# Substitutions in an antibody Fv against a carboxypeptidase regulatory-like domain-containing protein

The target was a carboxypeptidase regulatory-like domain-containing protein from Planctomycetia.

Target sequence (residues unprefixed): MRSRCCRPRAASLGLVFGVLLFSGCGGTLDNTTHVSGTVTFDGKPLPAGMIVFEPDPAKGNRGQQGHADIKDGRFDTRSSGKGVAIGPQVVRITGGDGANPEPFTPFGKLLFEEHTVRLDVSKEPSAFQLDVPSPKHKKK

Starting Fv (heavy chain H: and light chain L:, each numbered sequentially): VH: EVKLHQSGAELVNPGASVKISCKAPGYYDNNNYMEWVKQRPGHGLEWIGEIDTITGATNYNEKFKDKATFTADTSSNTAYMQLSSLTSDDSAVYYCAKNLHQYWGQGTTVTVSS VL: DIELTQSPSSMYASLGERVTITCKASQDLIYWLNWFQQKPGKSPKTLIYHADDLKDGVPSRFSGSGSGQDYSLIISSLEFEDMGIYYCLQNFRPPRTFGGGTKLELK

Backbone model:
Amino acid sequence: MRSRCCRPRAASLGLVFGVLLFSGCGGTLDNTTHVSGTVTFDGKPLPAGMIVFEPDPAKGNRGQQGHADIKDGRFDTRSSGKGVAIGPQVVRITGGDGANPEPFTPFGKLLFEEHTVRLDVSKEPSAFQLDVPSPKHKKK
Amino acid sequence: EVKLHQSGAELVNPGASVKISCKAPGYYDNNNYMEWVKQRPGHGLEWIGEIDTITGATNYNEKFKDKATFTADTSSNTAYMQLSSLTSDDSAVYYCAKNLHQYWGQGTTVTVSS
Amino acid sequence: DIELTQSPSSMYASLGERVTITCKASQDLIYWLNWFQQKPGKSPKTLIYHADDLKDGVPSRFSGSGSGQDYSLIISSLEFEDMGIYYCLQNFRPPRTFGGGTKLELK
Repeated sequence: MRSRCCRPRAASLGLVFGVLLFSGCGGTLDNTTHVSGTVTFDGKPLPAGMIVFEPDPAKGNRGQQGHADIKDGRFDTRSSGKGVAIGPQVVRITGGDGANPEPFTPFGKLLFEEHTVRLDVSKEPSAFQLDVPSPKHKKK
Repeated sequence: EVKLHQSGAELVNPGASVKISCKAPGYYDNNNYMEWVKQRPGHGLEWIGEIDTITGATNYNEKFKDKATFTADTSSNTAYMQLSSLTSDDSAVYYCAKNLHQYWGQGTTVTVSS
Repeated sequence: DIELTQSPSSMYASLGERVTITCKASQDLIYWLNWFQQKPGKSPKTLIYHADDLKDGVPSRFSGSGSGQDYSLIISSLEFEDMGIYYCLQNFRPPRTFGGGTKLELK
């Protein structure tokens, strides 16, 4: 699976809107930033997956949904995704073993049901270290 | 291609229960989930939920959590959906599906007599 | 829940015509949008996954496009066997949800 965030777009005639030309790729919009980090599953790098940053409406946050691909336990919204809104987030992580990826199962065999964590994104670029516990540990 | 085989059509009385089976002959699976979908004329398609056929973990659409119960028998590669307290609104074609809806069963028609 | 709005709900088209069916989502699906076809009395048949990837064995006249919240299914030159109902499906997040369908009939 390939990232689609950086595909070139033709600018509209007579409309200069640099934000539209960079739709979630390369730059930041008003009240957005880029984030990076690591994701582990049961202490080991998550082989493949996706991380999604949703502004937390329960905390009054609004704005752009951001995302990135996870590869070998690393993600960066600049390289494989879309920038995130500043403020409280609901972060959702999907991941698999990365073995024998196929069109309908690009992360290989899924290792866990979608994992959710809440965190704050500041205006300054941040690096996060996130761990998804095993289902046995998580089900306490 | 993977072919999912569902149990046959059911004609049932209101208030009864019905159990639909879905067998995956010849196993190919990068995920363990079997999914269930309801289709009624005029109401489109609705995702009922899914079961991890290895662990038995379930995820139900909130709309169906009091209607449907999923089980699985790993030794026979068969998943089951039981529908309870049947009403005319439960008359539909029910599909199983696998691998994020890449593979679909042939459908099971449930008719609840009025 | 993520809502999918398909347009049109039905349409008539002539053989050889280019057909476009749209699906609008209530939030960014990134690329987790599938298209499938269903003929009367038959089970669904997946055509397109991940917005624009053609499933093996599906004729090349079918294609998908779109990103974010806006997706399209395109039939470049309509054939008789293409009549049926077309649905979009989001695989982004449970509960999985479907578009209302587009019935495609011969003009």

All structures and binding effects described here were predicted by computation, and none was measured.

## Design 1: H:Y28N/L:D28N/L:R93T

With H:Y28N/L:D28N/L:R93T, recognition of the target was predicted to deteriorate sharply. In the starting design, L:D28 formed a salt bridge with K82 and a backbone hydrogen bond to Q65, L:R93 paired with E54 and lay against R92, and H:Y28 had no stable contact. The variant could not be placed reliably. Removing the charge pairs plausibly hurt, but no single substitution could be blamed.

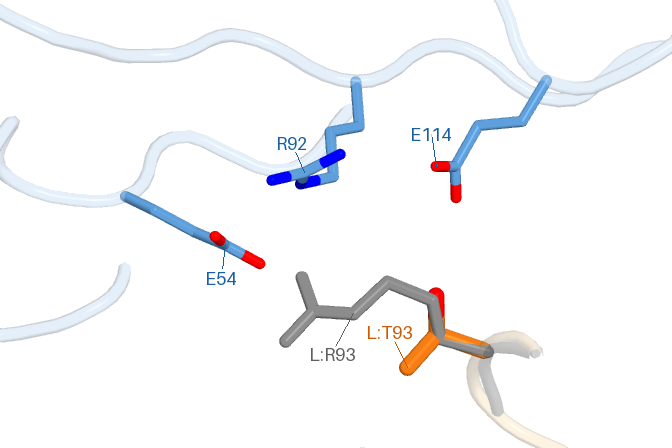
L:R93T overlaid on the earlier pose near E54, R92 and E114, with the old side chain gray, the new one orange and target residues blue. Here and below, any dashes link polar atoms that lie close in one sampled model; only those that persist from model to model count as bonds in the text.

## Design 2: H:Y28R/L:I30R/L:N34K

Against the running best, H:Y28R/L:I30R/L:N34K was predicted to leave a far poorer binder. L:I30, in CDR-L1, had rested against M50 and H67, while L:N34 had grazed F104. No dependable binding mode emerged. Long, positively charged side chains may have suited these largely nonpolar contacts badly, although their effects were not separated.

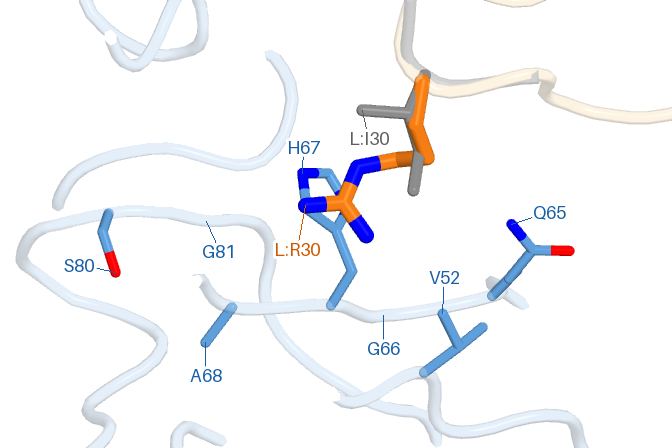
L:I30R overlaid on the earlier pose near V52, Q65 and H67.

## Design 3: L:D28Y

L:D28Y alone gave a much looser predicted binder than the running best. Tyrosine is bulky and neutral, so it could not reproduce the salt bridge between this CDR-L1 aspartate and K82. That loss was a likely cause, but the modelled complex was too uncertain to show new contacts.

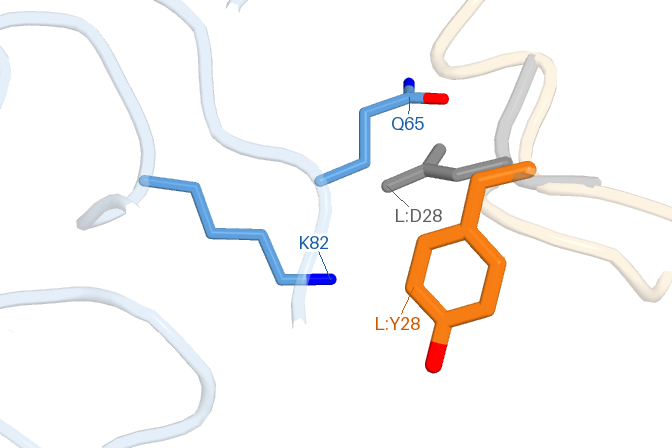
L:D28Y overlaid on the earlier pose beside Q65 and K82.

## Design 4: H:Y28F/H:Y33K/L:D28S

H:Y28F/H:Y33K/L:D28S was likely a large setback. H:Y33 had only brushed E113, and without a trustworthy pose there was no evidence that lysine paired with it. Serine again removed the charge facing K82, which fitted the previous result without isolating the cause.

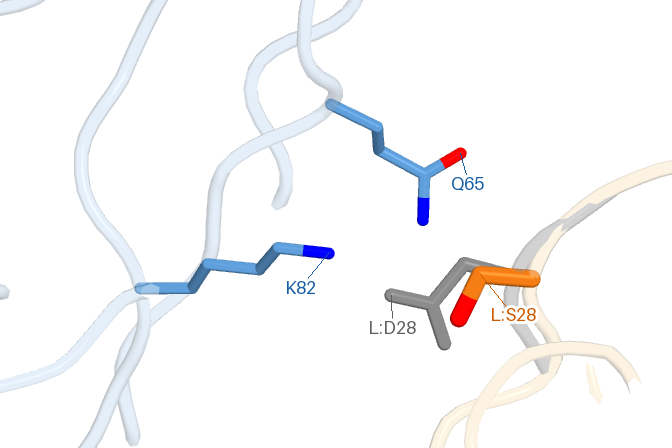
L:D28S superimposed on the earlier pose with Q65 and K82.

## Design 5: H:Y33F

With H:Y33F, recognition was expected to continue essentially unaltered. Tyrosine and phenylalanine both made only glancing contact with E113 from CDR-H1, suggesting that the hydroxyl contributed little here. L:Q27 gained a hydrogen bond to E54 without evident benefit, and the starting design remained the running best.

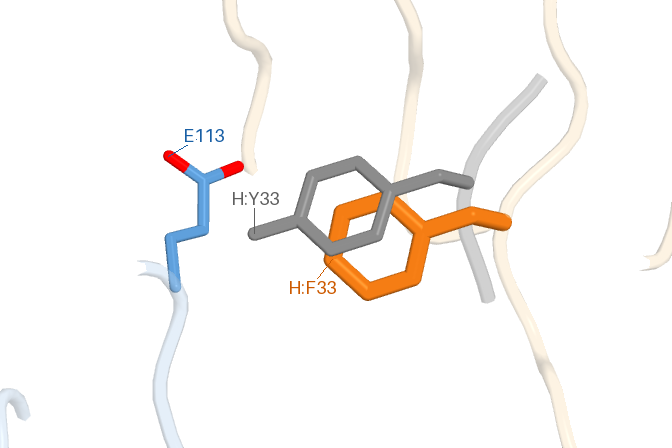
H:Y33F beside target E113.

## Design 6: H:D29S

Against the running best, H:D29S was predicted to yield a better binder, and it was carried forward. The CDR-H1 aspartate had no persistent contact, whereas serine lightly touched E102. Removing a negative charge near that glutamate may have eased repulsion. The gain came despite losing the hydrogen bond from H:N30 to T105 and the packing of L:F92 against M50.

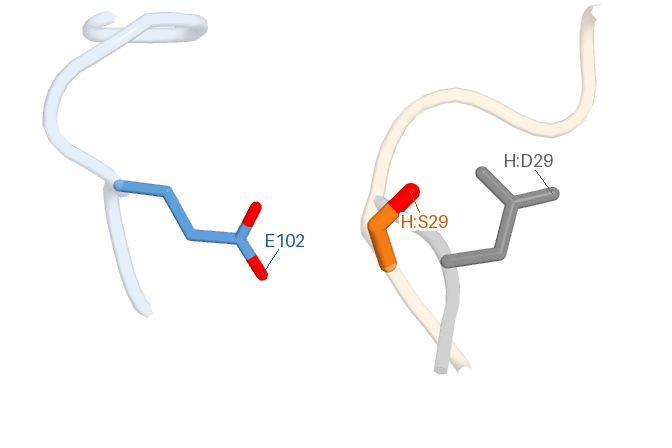
H:D29S beside target E102.

## Design 7: H:Y33S

H:Y33S produced a binder modelled to be about as tight as the running best, and it was not kept. The shorter serine gave up the marginal contact with E113, and L:I30 lost contact with V52. Together with H:Y33F, this suggested that neither the ring nor its hydroxyl mattered much at this stage.

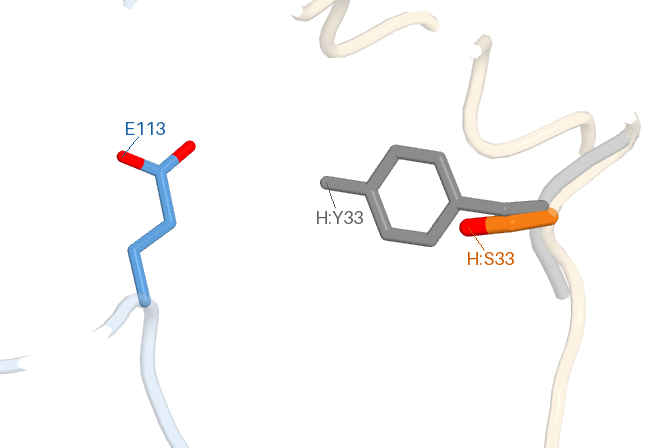
H:Y33S shown with target E113.

## Design 8: L:W32Y

L:W32Y was likely a major setback. The CDR-L1 tryptophan had nestled against M50, P106 and F107, and the tyrosine variant had no reliable placement. A smaller, more polar ring probably covered this hydrophobic patch less well.

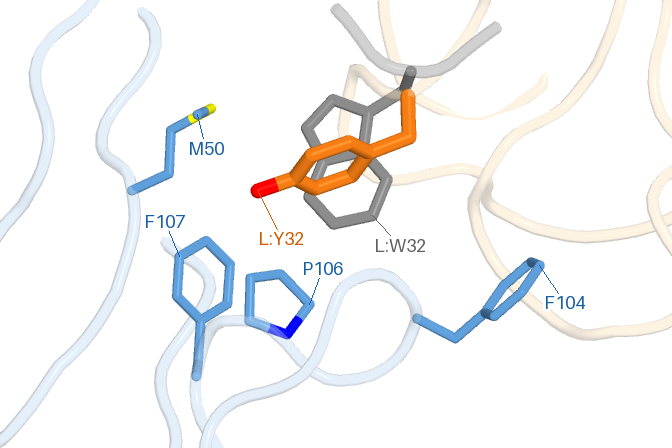
L:W32Y among M50, F104, P106 and F107.

## Design 9: H:A57V/H:N99D/H:Q102G

With H:A57V/H:N99D/H:Q102G, predicted recognition deteriorated severely. In CDR-H3, H:N99 had skimmed E102, F104 and T105, and H:Q102 had leaned on F104, while H:A57 in CDR-H2 made no lasting contact. The new pose was uncertain. Aspartate might have repelled E102, and glycine removed a packing side chain, but these explanations could not be separated.

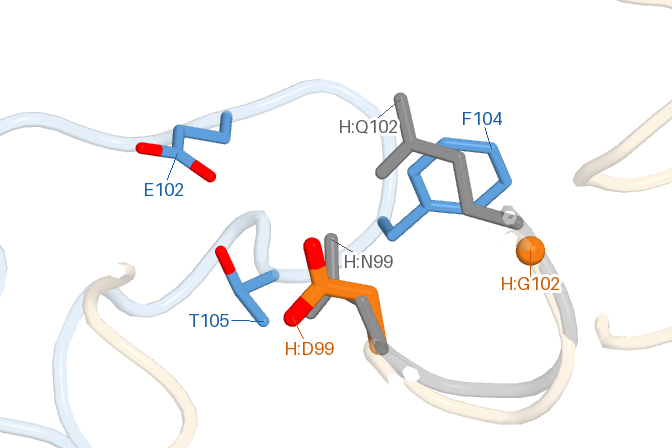
H:N99D/H:Q102G near E102, F104 and T105.

## Design 10: H:T53L/H:I54E/H:H101F

H:T53L/H:I54E/H:H101F was predicted to make a better binder, which became the running best. None of the original residues had engaged the target consistently. H:E54 in CDR-H2 now formed a salt bridge with K109, H:F101 in CDR-H3 grazed F104, and H:L53 still lacked a stable partner. Elsewhere, H:N31 gained hydrogen bonds to the backbone of G108 and L110, and L:R93 paired with E114. Complementing the charge of K109 was a plausible contribution, but the credit belonged to the set.

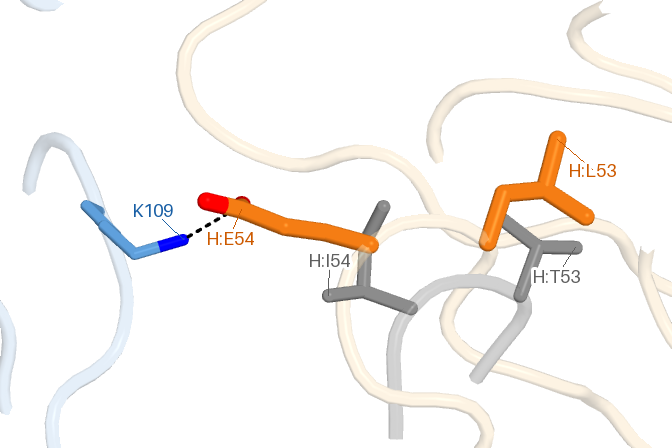
H:T53L/H:I54E shown with target K109.

## Design 11: L:D28T

L:D28T resulted in a far looser computed binder than the running best. Threonine lay against Q65 but kept neither the backbone hydrogen bond to it nor the salt bridge with K82. L:W32 also lost P106, and H:N31 lost its bonds to G108 and L110. With a small neutral residue faring badly just as a large one had, the negative charge appeared important.

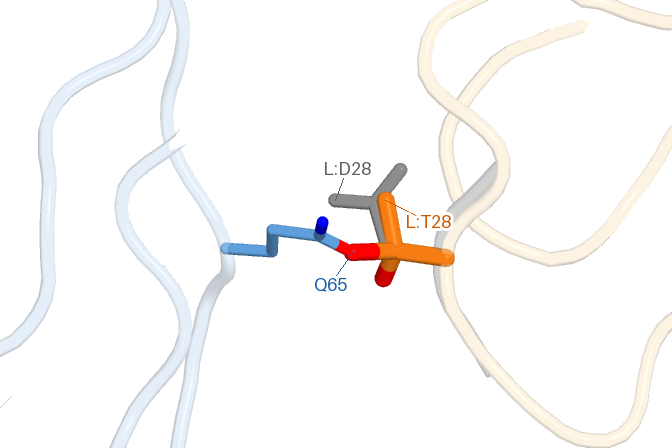
L:D28T beside Q65, with the old binder overlaid on the new pose.

## Design 12: H:Q102V

H:Q102V was likely a severe setback. Glutamine had packed against F104, and the valine variant yielded no credible pose. Although hydrophobic, valine is short and branched near the backbone, so it may have failed to reach the ring or distorted CDR-H3.

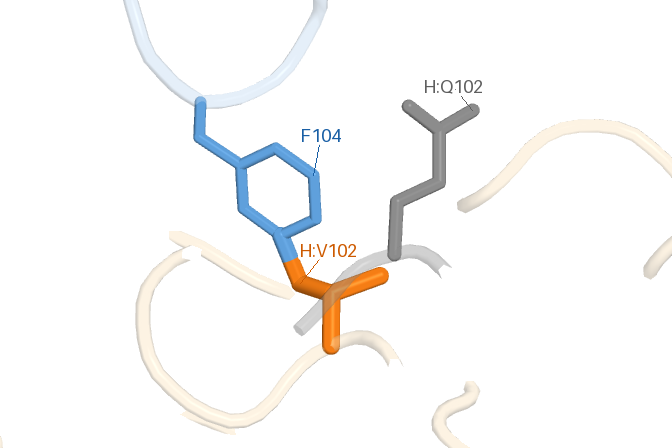
H:Q102V beside target F104.

## Design 13: L:I30L

With L:I30L, recognition was predicted to deteriorate. Isoleucine had contacted M50, V52 and H67, whereas leucine retained only V52 and H67. The H:N31 bonds to G108 and L110 also disappeared. Since these side chains are isomers, the patch seemed sensitive to shape as well as hydrophobicity.

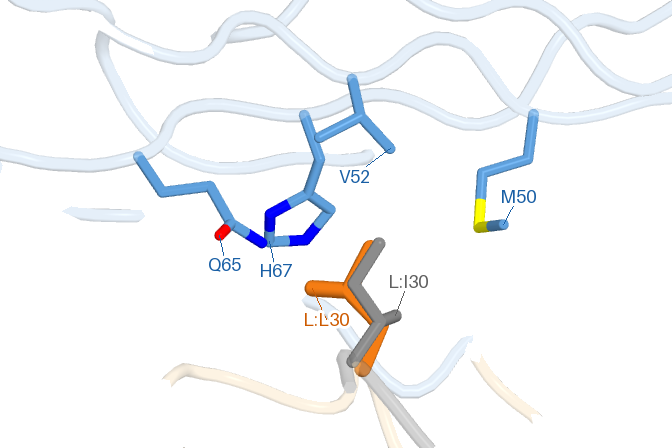
L:I30L among M50, V52, Q65 and H67.

## Design 14: H:L100S

Against the running best, H:L100S was expected to leave a poorer binder. The CDR-H3 leucine had lightly touched F104 and T105. Serine actually packed against F104, so the local contacts did not explain the decline. Reduced nonpolar surface, or the accompanying loss of the H:N31 bonds to G108 and L110, may have contributed.

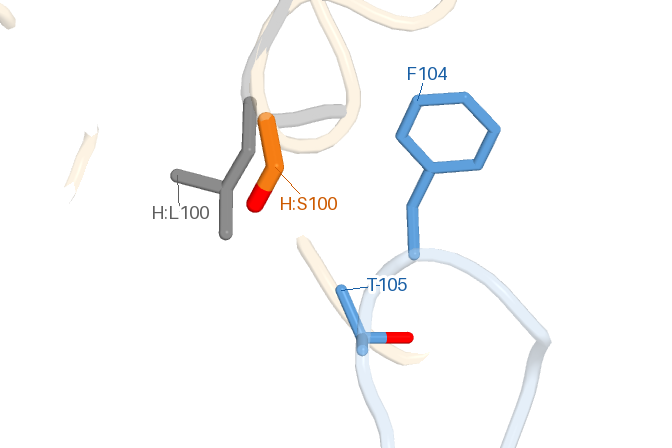
H:L100S near F104 and T105.

## Design 15: L:P94K

L:P94K gave a tighter predicted binder than the running best and was retained. The CDR-L3 proline had no regular partner, whereas lysine reached E113 and formed a salt bridge, the probable source of the gain. H:Y33 also hydrogen-bonded to E113, and H:N30 settled against T105. The H:N31 bonds were lost here too, so their absence alone could not account for earlier setbacks.

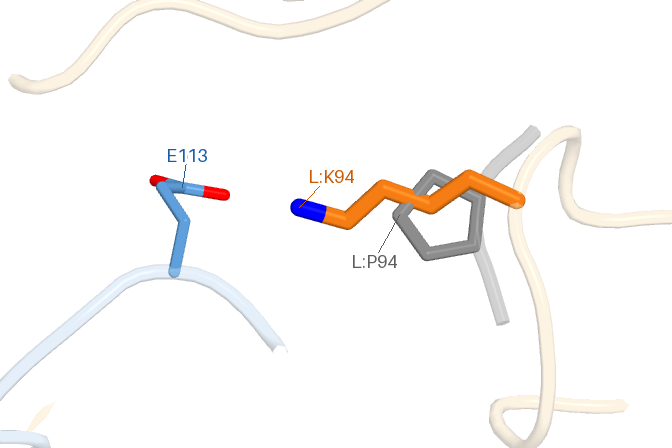
L:P94K beside target E113.

## Design 16: H:L100F

H:L100F was likely an improvement, and it was carried forward. Leucine had by now been resting on F104, while phenylalanine lay against T105 and L110. H:S29 and the H:N30 backbone gained hydrogen bonds to E102, H:N31 replaced H:N30 against T105, and H:Y33 lost its bond to E113. Taken with the serine result, this suggested a site that rewarded nonpolar bulk.

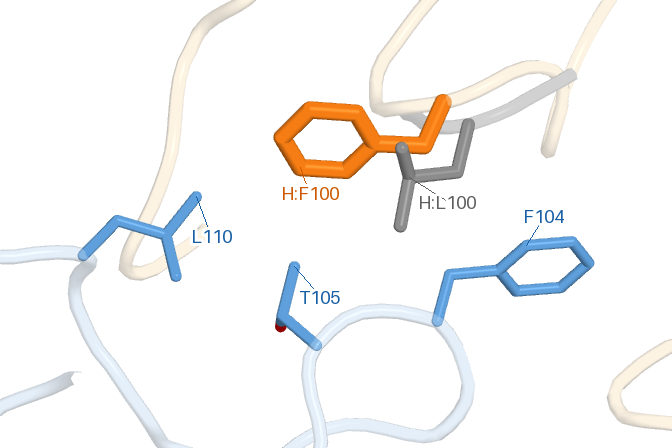
H:L100F among F104, T105 and L110.

## Design 17: L:W32Y

With L:W32Y made on the updated running best, recognition was again predicted to deteriorate, though less severely. Tyrosine kept the contact with M50 but lost P106 and F107, and L:H50 lost its hydrogen bond to the P103 backbone. This supported the inference that the larger indole ring was needed to span the patch, and tryptophan stayed.

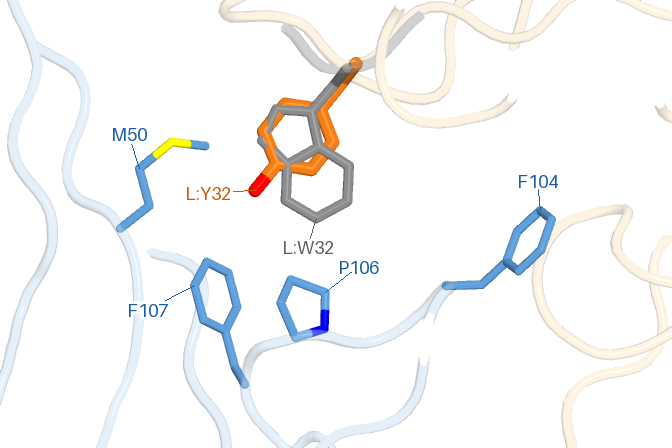
L:W32Y shown with M50, F104, P106 and F107.

## Final design: H:D29S/H:T53L/H:I54E/H:L100F/H:H101F/L:P94K

Design 16 was the overall best and was predicted to bind far better than the starting Fv, with a confidently modelled interface.

Final sequence: VH: EVKLHQSGAELVNPGASVKISCKAPGYYSNNNYMEWVKQRPGHGLEWIGEIDLETGATNYNEKFKDKATFTADTSSNTAYMQLSSLTSDDSAVYYCAKNFFQYWGQGTTVTVSS VL: DIELTQSPSSMYASLGERVTITCKASQDLIYWLNWFQQKPGKSPKTLIYHADDLKDGVPSRFSGSGSGQDYSLIISSLEFEDMGIYYCLQNFRKPRTFGGGTKLELK

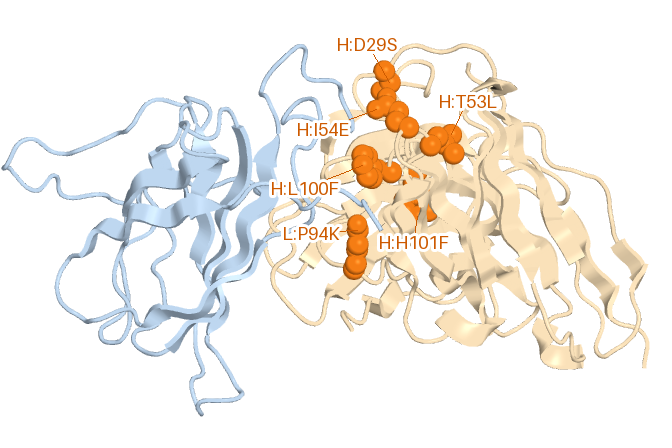
The final complex, with the target pale blue, the binder pale orange and side chains that differ from the start as orange spheres.

## What the predictions favored

The predictions favored closely fitted nonpolar contacts with the target's strand residues M50, V52 and H67 and its loop from P103 to L110. This meant isoleucine at L:30, tryptophan at L:32 and a large hydrophobic residue such as phenylalanine at H:100. Glutamine was preferred at H:102, against F104. L:T46, L:Y49, L:H50 and L:F92 also lined these surfaces but were never varied.

Around that core, the models favored complementary charges: aspartate at L:28 for K82, lysine at L:94 for E113, and neutral serine in place of aspartate at H:29 near E102. Glutamate at H:54 for K109 and arginine at L:93 for target E54 and E114 fitted the same pattern, although neither was tested alone. H:33 tolerated both phenylalanine and serine.

The changes to avoid were neutralizing L:D28, shrinking L:W32 or H:Q102, placing a small polar residue at H:100, and altering the branching of L:I30. At these packing sites, even conservative substitutions could weaken predicted binding.